Editing a nanobody against a Mycoplasma phosphopantetheinyl transferase

The target was a 4'-phosphopantetheinyl transferase superfamily protein from an unclassified Mycoplasma, possibly just one domain of it.

Target sequence: MFKIGVDATNINRFINKKTSFINRVLSTQELAEYNQITDQNLKAKFLARAWAIKESIYKIDNSYIDFRNIDLVKKNNIWEFKNFCISITYVDNLVISVAISKEKNEKI

Starting nanobody, numbered sequentially along the chain: QVQLVESGGRLVQTGGSLRLSCAASGDTDNIIVMGWFRQAPGKEREFVAAIRSPFGRPYYADSVAGRFTISRDNAKNTVALQMNSLKPEDTAIYYCAALAIVGDRKSKYYWGQGTQVTVSS

Predicted structure:
Amino acid sequence: MFKIGVDATNINRFINKKTSFINRVLSTQELAEYNQITDQNLKAKFLARAWAIKESIYKIDNSYIDFRNIDLVKKNNIWEFKNFCISITYVDNLVISVAISKEKNEKI
Amino acid sequence: QVQLVESGGRLVQTGGSLRLSCAASGDTDNIIVMGWFRQAPGKEREFVAAIRSPFGRPYYADSVAGRFTISRDNAKNTVALQMNSLKPEDTAIYYCAALAIVGDRKSKYYWGQGTQVTVSS
């Protein structure tokens, strides 16, 4: 059995965010990557992508309410986290994320 | 530390409307989510609505979706719960809650004292 979570957000919402906000969204590893970005538009895109993915994951599994506990890793151009399969797309200023997972607690 | 103060609970008639408010103070930059839970006599505390700080889509329990609206005023660090089309089943103590960061990979719920909502027939 699979569960699906979908989220979309506007990249412009993530321009010039406070450090306290960024620290509430990103994991330690993601912060390291984020802090190497100098272009403000790319910073906003990084945050918006992370937000959309983490919201889509949260819609599947509410135990991920603290987004800092989601460590997103890009392997072979695909974003991954634990048992979640993630696909993203961009339309103008929107980022859209779909997460699909097999339920952890499924027992026969 | 986060402190939460609710207001607005009272007696209303079935079909009526009521607006609850909750103000947060203290370490408000550490708040991840604010929202409302409720507890009816003899029942477990249940989720009502939540909204992520400083923005995010609101989330609602199925039992209140379409009737209740949660909103956030970031300048005042407040959340409000607009309750419309009230039913006797909505009678409960309504608790404001905030989930806040307290350490590395640690977060904690903070609770208000509750405000009584009573919906009469």

Every structure here was computed, and every verdict on binding came from a prediction rather than a measurement.

We began with I31→R in the nanobody's CDR1 and D104→W in its CDR3. This variant was predicted to bind more weakly than the starting sequence. The backbone of I31 had made a hydrogen bond to target R24, whereas the arginine only grazed that residue, perhaps because two positive side chains made poor neighbours. The tryptophan traded a faint contact with target R68 for an equally faint one with T28. The start remained the parent sequence.

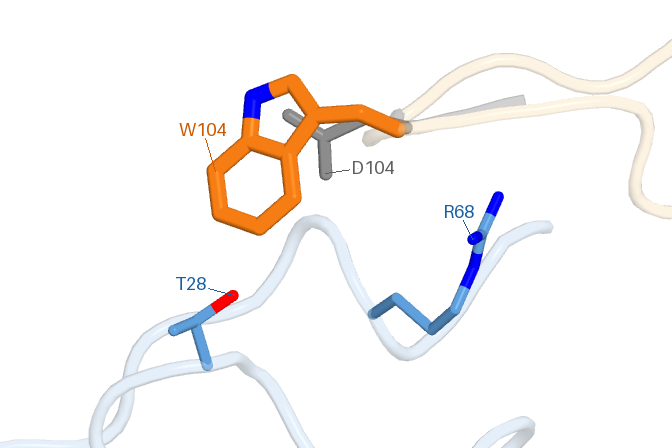
D104→W near target T28 and R68, with the old side chain in gray, the new one in orange and target residues in blue. The close-ups each come from a single predicted structure, whose polar contacts are dashed; only those that persist from model to model count as bonds in the text.

The second round made two edits in CDR2, F55→L and Y59→A, and the predicted effect was negative. Binder F55 had rested against target R13, F14, K17, F21 and W51, while binder Y59 had hydrogen-bonded to target E55 and leaned on Y58. With both rings removed, the model could not place the nanobody reliably. Either loss might have mattered, and neither edit was kept.

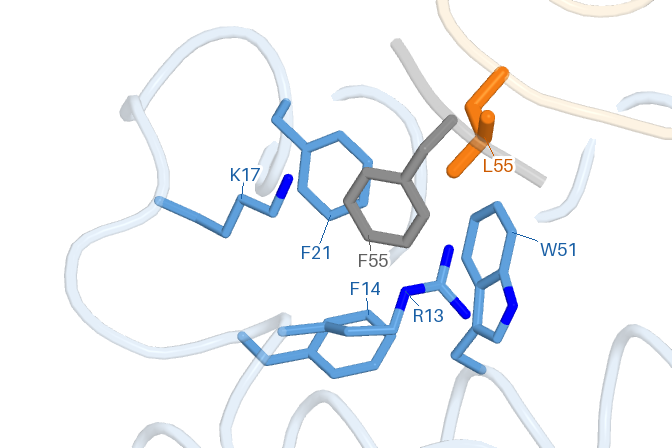
F55→L beside target R13, F14, K17, F21 and W51.

Next came I32→L in CDR1 and P54→A in CDR2, which together were predicted to strengthen binding. Leucine kept the contact with target D66 and also reached R24, although binder I101 lost its own contact with R24. Alanine still lay against target F21 and now met W51 too. Both nonpolar side chains seemed to fit their surroundings better, though their shares of the gain could not be separated. This became the parent sequence.

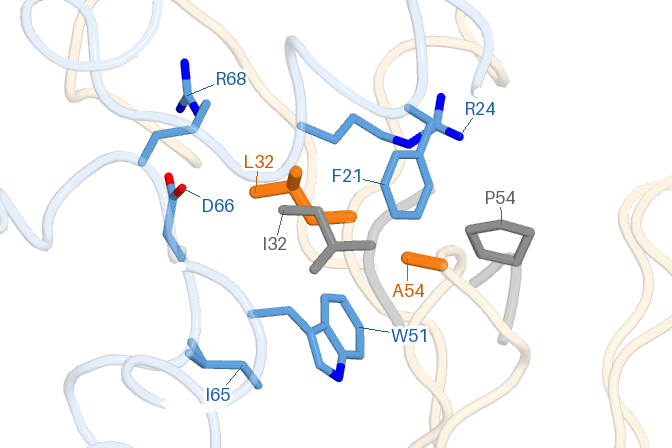
I32→L and P54→A among target F21, R24, W51 and D66.

Round four combined N30→R in CDR1 with F55→L, and the result was predicted to bind more tightly. Binder position 30 had no lasting contact before or after. Leucine gave up target R13 and K17 but held the aromatic cluster of F14, F21 and W51, and binder R57 now settled against W51. So an aromatic ring was not required at 55, which suggested that Y59→A had been the trouble in round two, although the parent sequence had changed since. Both edits were carried forward.

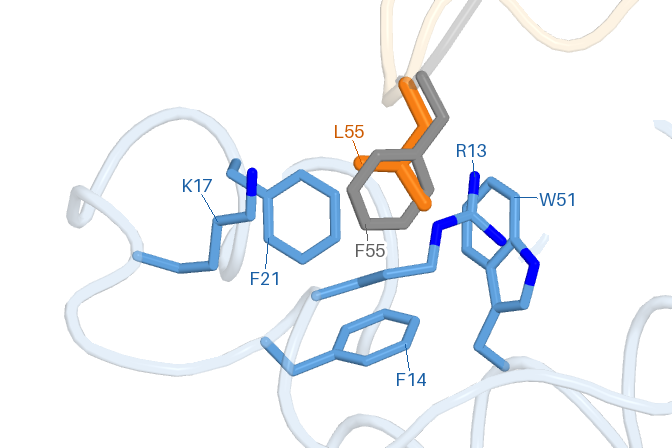
F55→L with target F14, F21 and W51, along with R13 and K17.

In round five, L32→F and A54→R were predicted to weaken binding greatly. Binder L32 had sat against target R24 and D66, and A54 against F21 and W51, but the variant had no dependable placement. Both replacements were bulkier, and one put a charge on an aromatic surface, so crowding was a plausible cause. The parent sequence stood.

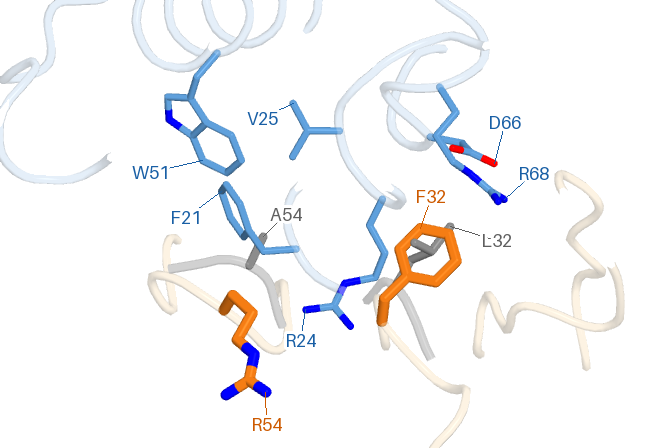
L32→F and A54→R near target F21, R24, W51 and D66.

Round six changed CDR3 with R105→K and S107→A. The predicted effect was negative, and the pair was dropped. Binder R105 had formed a salt bridge with target D71; lysine, despite keeping the charge, merely brushed R68 and N69. Alanine lacked the hydroxyl of S107 and lost the hydrogen bond to target D66. A new backbone hydrogen bond from binder D104 to target R68 apparently did not make up the difference.

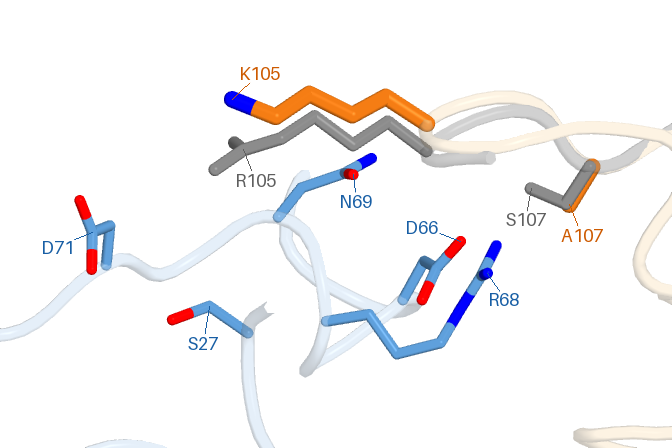
R105→K and S107→A near target D66, R68, N69 and D71.

Then came G103→Q with R105→N, which left predicted binding about the same. Glutamine, like the glycine before it, hardly met target R68. Asparagine gave up the salt bridge to target D71 for a glancing contact with N69. That bridge therefore looked dispensable, making the serine's hydrogen bond the likelier loss in round six. The parent sequence was retained.

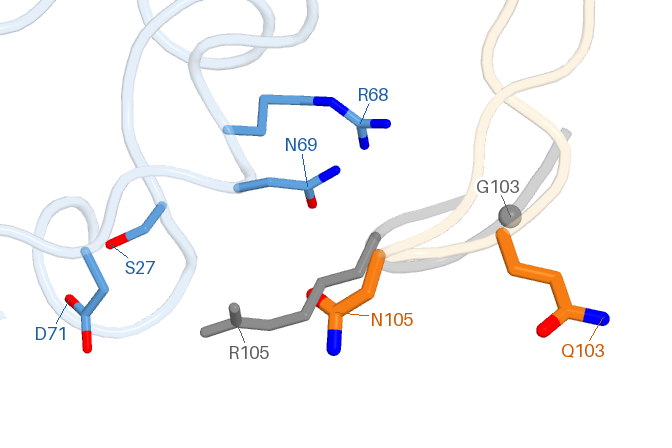
R105→N and G103→Q near target R68, N69 and D71.

The eighth round paired M34→I in CDR1 with S53→V in CDR2, giving a design predicted to bind more tightly. Neither residue at binder position 34 touched the target consistently. At 53, a hydrogen bond to target R24 gave way to packing against it, a reminder that arginine offers a hydrocarbon stem as well as a charged tip. Binder I31 regained its backbone hydrogen bond to R24, while binder R52 lost some packing against target I65. An indirect contribution from I34 could not be excluded, and both edits entered the parent sequence.

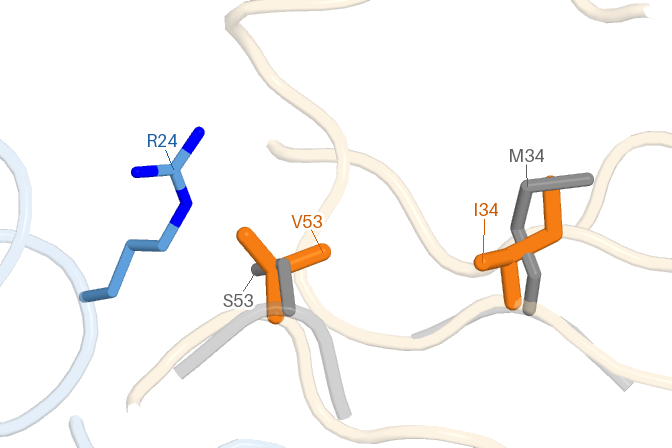
S53→V and M34→I, shown with target R24.

Round nine tested R52→S in CDR2 and R105→A in CDR3, and the predicted effect was strongly negative. Binder R52 had lain against target W51 and F67 and hydrogen-bonded to the backbone of I65, a reach that serine could hardly match. No convincing complex emerged. Since the bridge from binder R105 to target D71 had been lost without evident cost in round seven, R52 was the stronger suspect. Both arginines stayed.

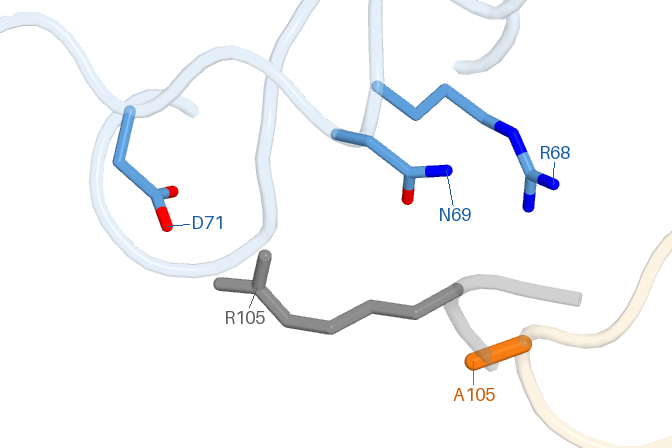
R105→A near target R68, N69 and D71, with the variant superimposed on the parent sequence's pose.

With L55→V and R57→K in round ten, the nanobody was predicted to bind much more weakly. The shorter valine kept target F21 and W51 but missed F14. Lysine preserved the salt bridge to target E55 and added one to D7, yet it lost the arginine's packing on W51 and remained near the positive target K59. Binder V53, A54 and G103 also lost contacts with target R24, W51 and R68, respectively. The extra salt bridge seemed poor compensation, and the variant was set aside.

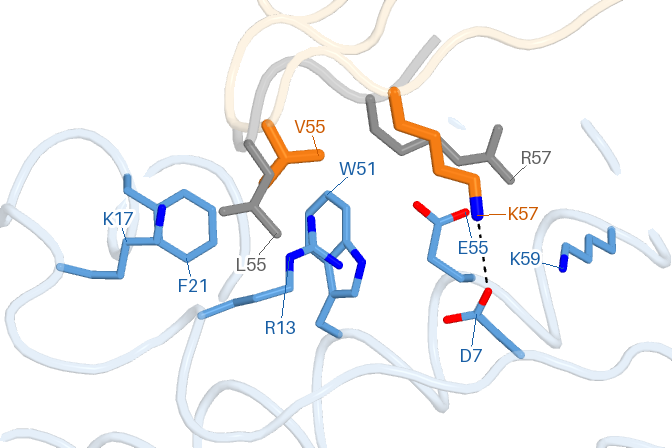
L55→V and R57→K among target D7, F21, W51, E55 and K59.

Round eleven brought D29→L in CDR1 and L55→K, a pair predicted to weaken binding sharply. The backbone hydrogen bond from binder D29 to target R24 could not be followed, because the variant's position was uncertain. Lysine probably suited the aromatic cluster poorly, especially with the positive target R13 and K17 nearby, though removing the aspartate might also have hurt. Neither edit was adopted.

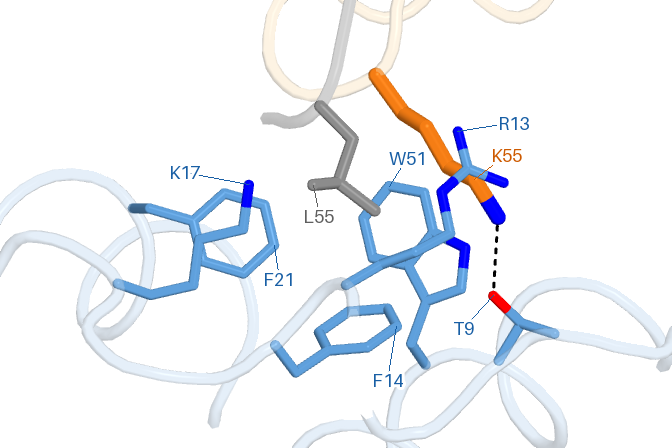
L55→K near target R13, F14, K17, F21 and W51.

In round twelve, the edits were D29→N and L55→P, and the predicted effect was large and negative. Asparagine preserved the backbone hydrogen bond to target R24. Proline held F21 and W51 but missed F14, and the same contacts from binder V53, A54 and G103 vanished as in round ten. The repetition suggested that position 55 needed enough length to reach target F14 and seat the loop. The parent sequence was unchanged.

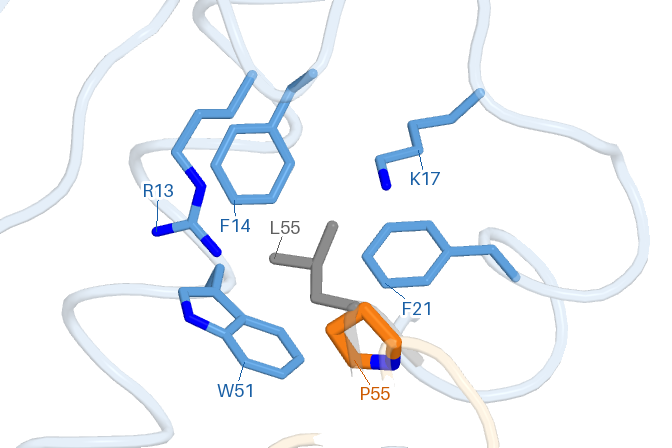
L55→P beside target F14, F21 and W51.

Round thirteen introduced V53→E and R57→D, and this variant was predicted to bind far more weakly. Glutamate scarcely reached target R24 despite their opposite charges, and binder I31 lost its hydrogen bond there. Aspartate formed a salt bridge with target R13 and a hydrogen bond with W51, but it put a negative charge beside target E55, the arginine's former partner. That repulsion and the lost valine packing might each have contributed, so the new contacts were no guide to the result. The pair was discarded.

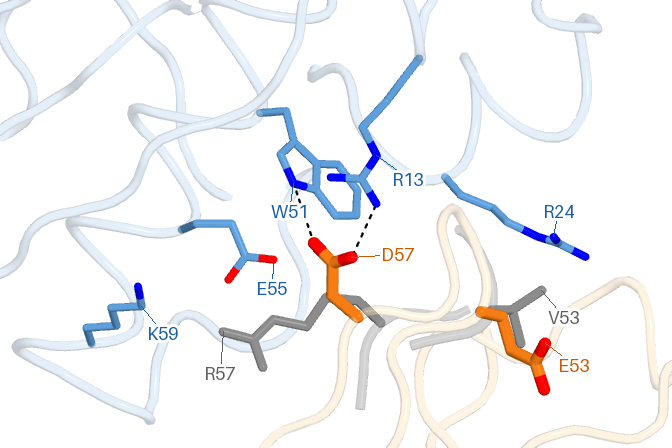
R57→D and V53→E near target R13, R24, W51, E55 and K59.

For round fourteen, L32→G and S107→E were predicted to weaken binding severely. Glycine removed the side chain that had packed against target R24 and D66, while glutamate replaced a hydrogen-bond partner of D66 with a like charge. The model found no trustworthy arrangement, so these explanations remained inferences, and the parent sequence held.

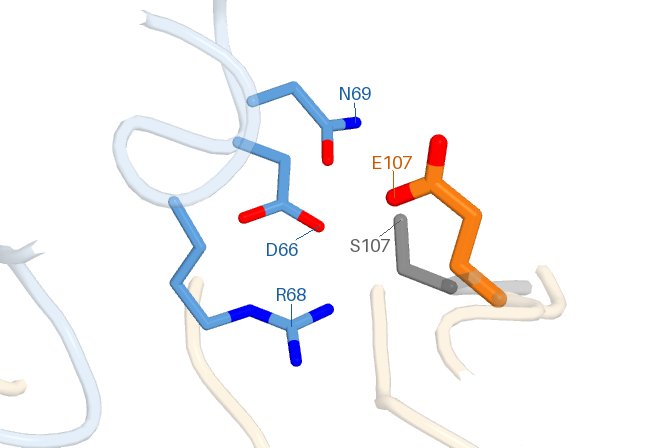
S107→E near target D66, R68 and N69, with the variant overlaid on the parent sequence's pose.

Round fifteen tried L32→P with Y109→R in CDR3. The predicted effect was strongly negative, and no reliable pose resulted. Proline might have distorted CDR1 as well as giving up the leucine's contacts with target R24 and D66. Binder Y109 had only skimmed target I65, so its contacts explained little, though it might have supported its own loop. Both edits were rejected.

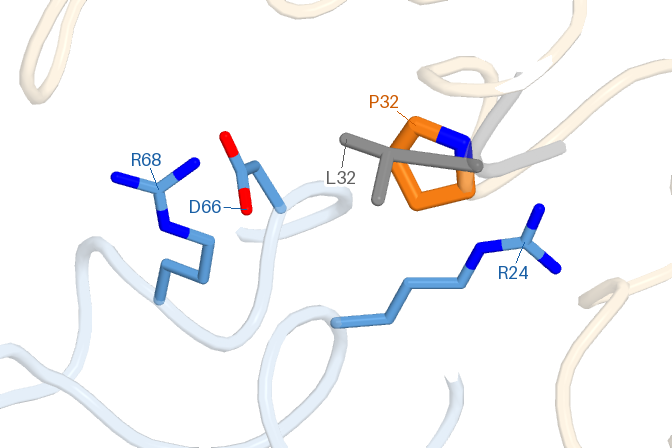
L32→P near target R24, D66 and R68.

In round sixteen, R57→P and Y109→H gave a variant predicted to bind much more weakly. Proline could offer neither the salt bridge to target E55 nor the arginine's long, flat-tipped surface against W51. The nanobody again could not be placed with confidence, and the histidine's part was unclear. The parent sequence was kept.

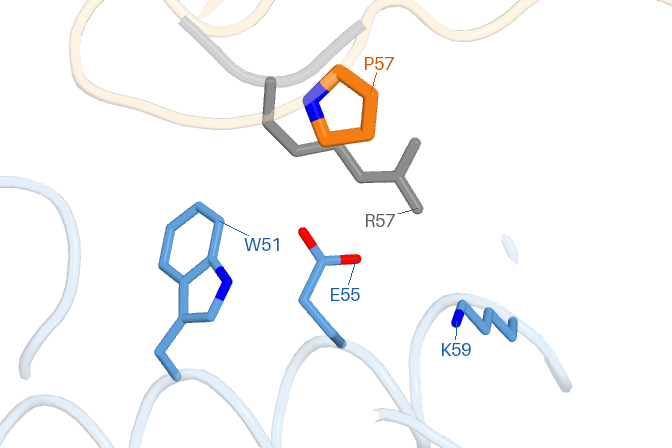
R57→P near target W51, E55 and K59.

The best design overall was the one from round eight, carrying N30→R, I32→L, M34→I, S53→V, P54→A and F55→L. It had a confidently modelled interface and was predicted to bind far more tightly than the start.

Final sequence: QVQLVESGGRLVQTGGSLRLSCAASGDTDRILVIGWFRQAPGKEREFVAAIRVALGRPYYADSVAGRFTISRDNAKNTVALQMNSLKPEDTAIYYCAALAIVGDRKSKYYWGQGTQVTVSS

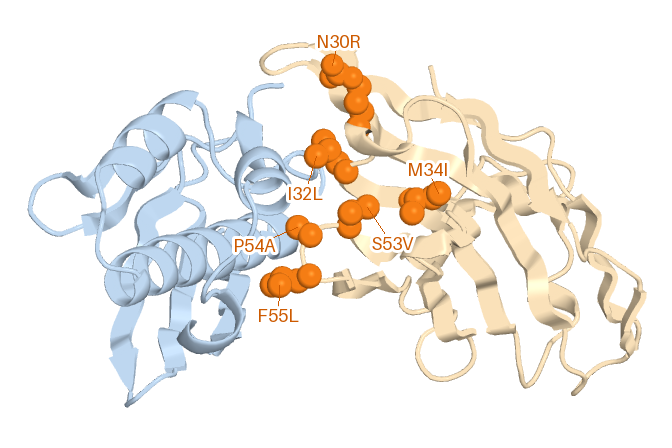
The whole final complex, with the target in pale blue, the nanobody in pale orange and side chains that differ from the start as orange spheres.

So what did this target want? Bearing in mind that every edit came in a pair, the predictions favored nonpolar side chains of the right size: a small alanine at binder 54 against target F21 and W51, leucine at 55 reaching F14 as well, valine at 53 against target R24, and leucine at 32 against R24 and D66. Around these, they favored keeping binder R52 against target W51 and F67, binder R57 and Y59 engaging target E55, and the hydroxyl of S107 bonded to target D66. Backbone hydrogen bonds from CDR1 to target R24 and from CDR3 to target R68 completed the modelled interface, while the salt bridge to target D71 looked optional.

The predictions argued against a short or charged residue at binder 55, a bulky charged one at 54, and glycine, proline or phenylalanine at 32. They also disfavored acidic residues at 53, 57 and 107, and replacing either R52 or R57, even where a new salt bridge was on offer.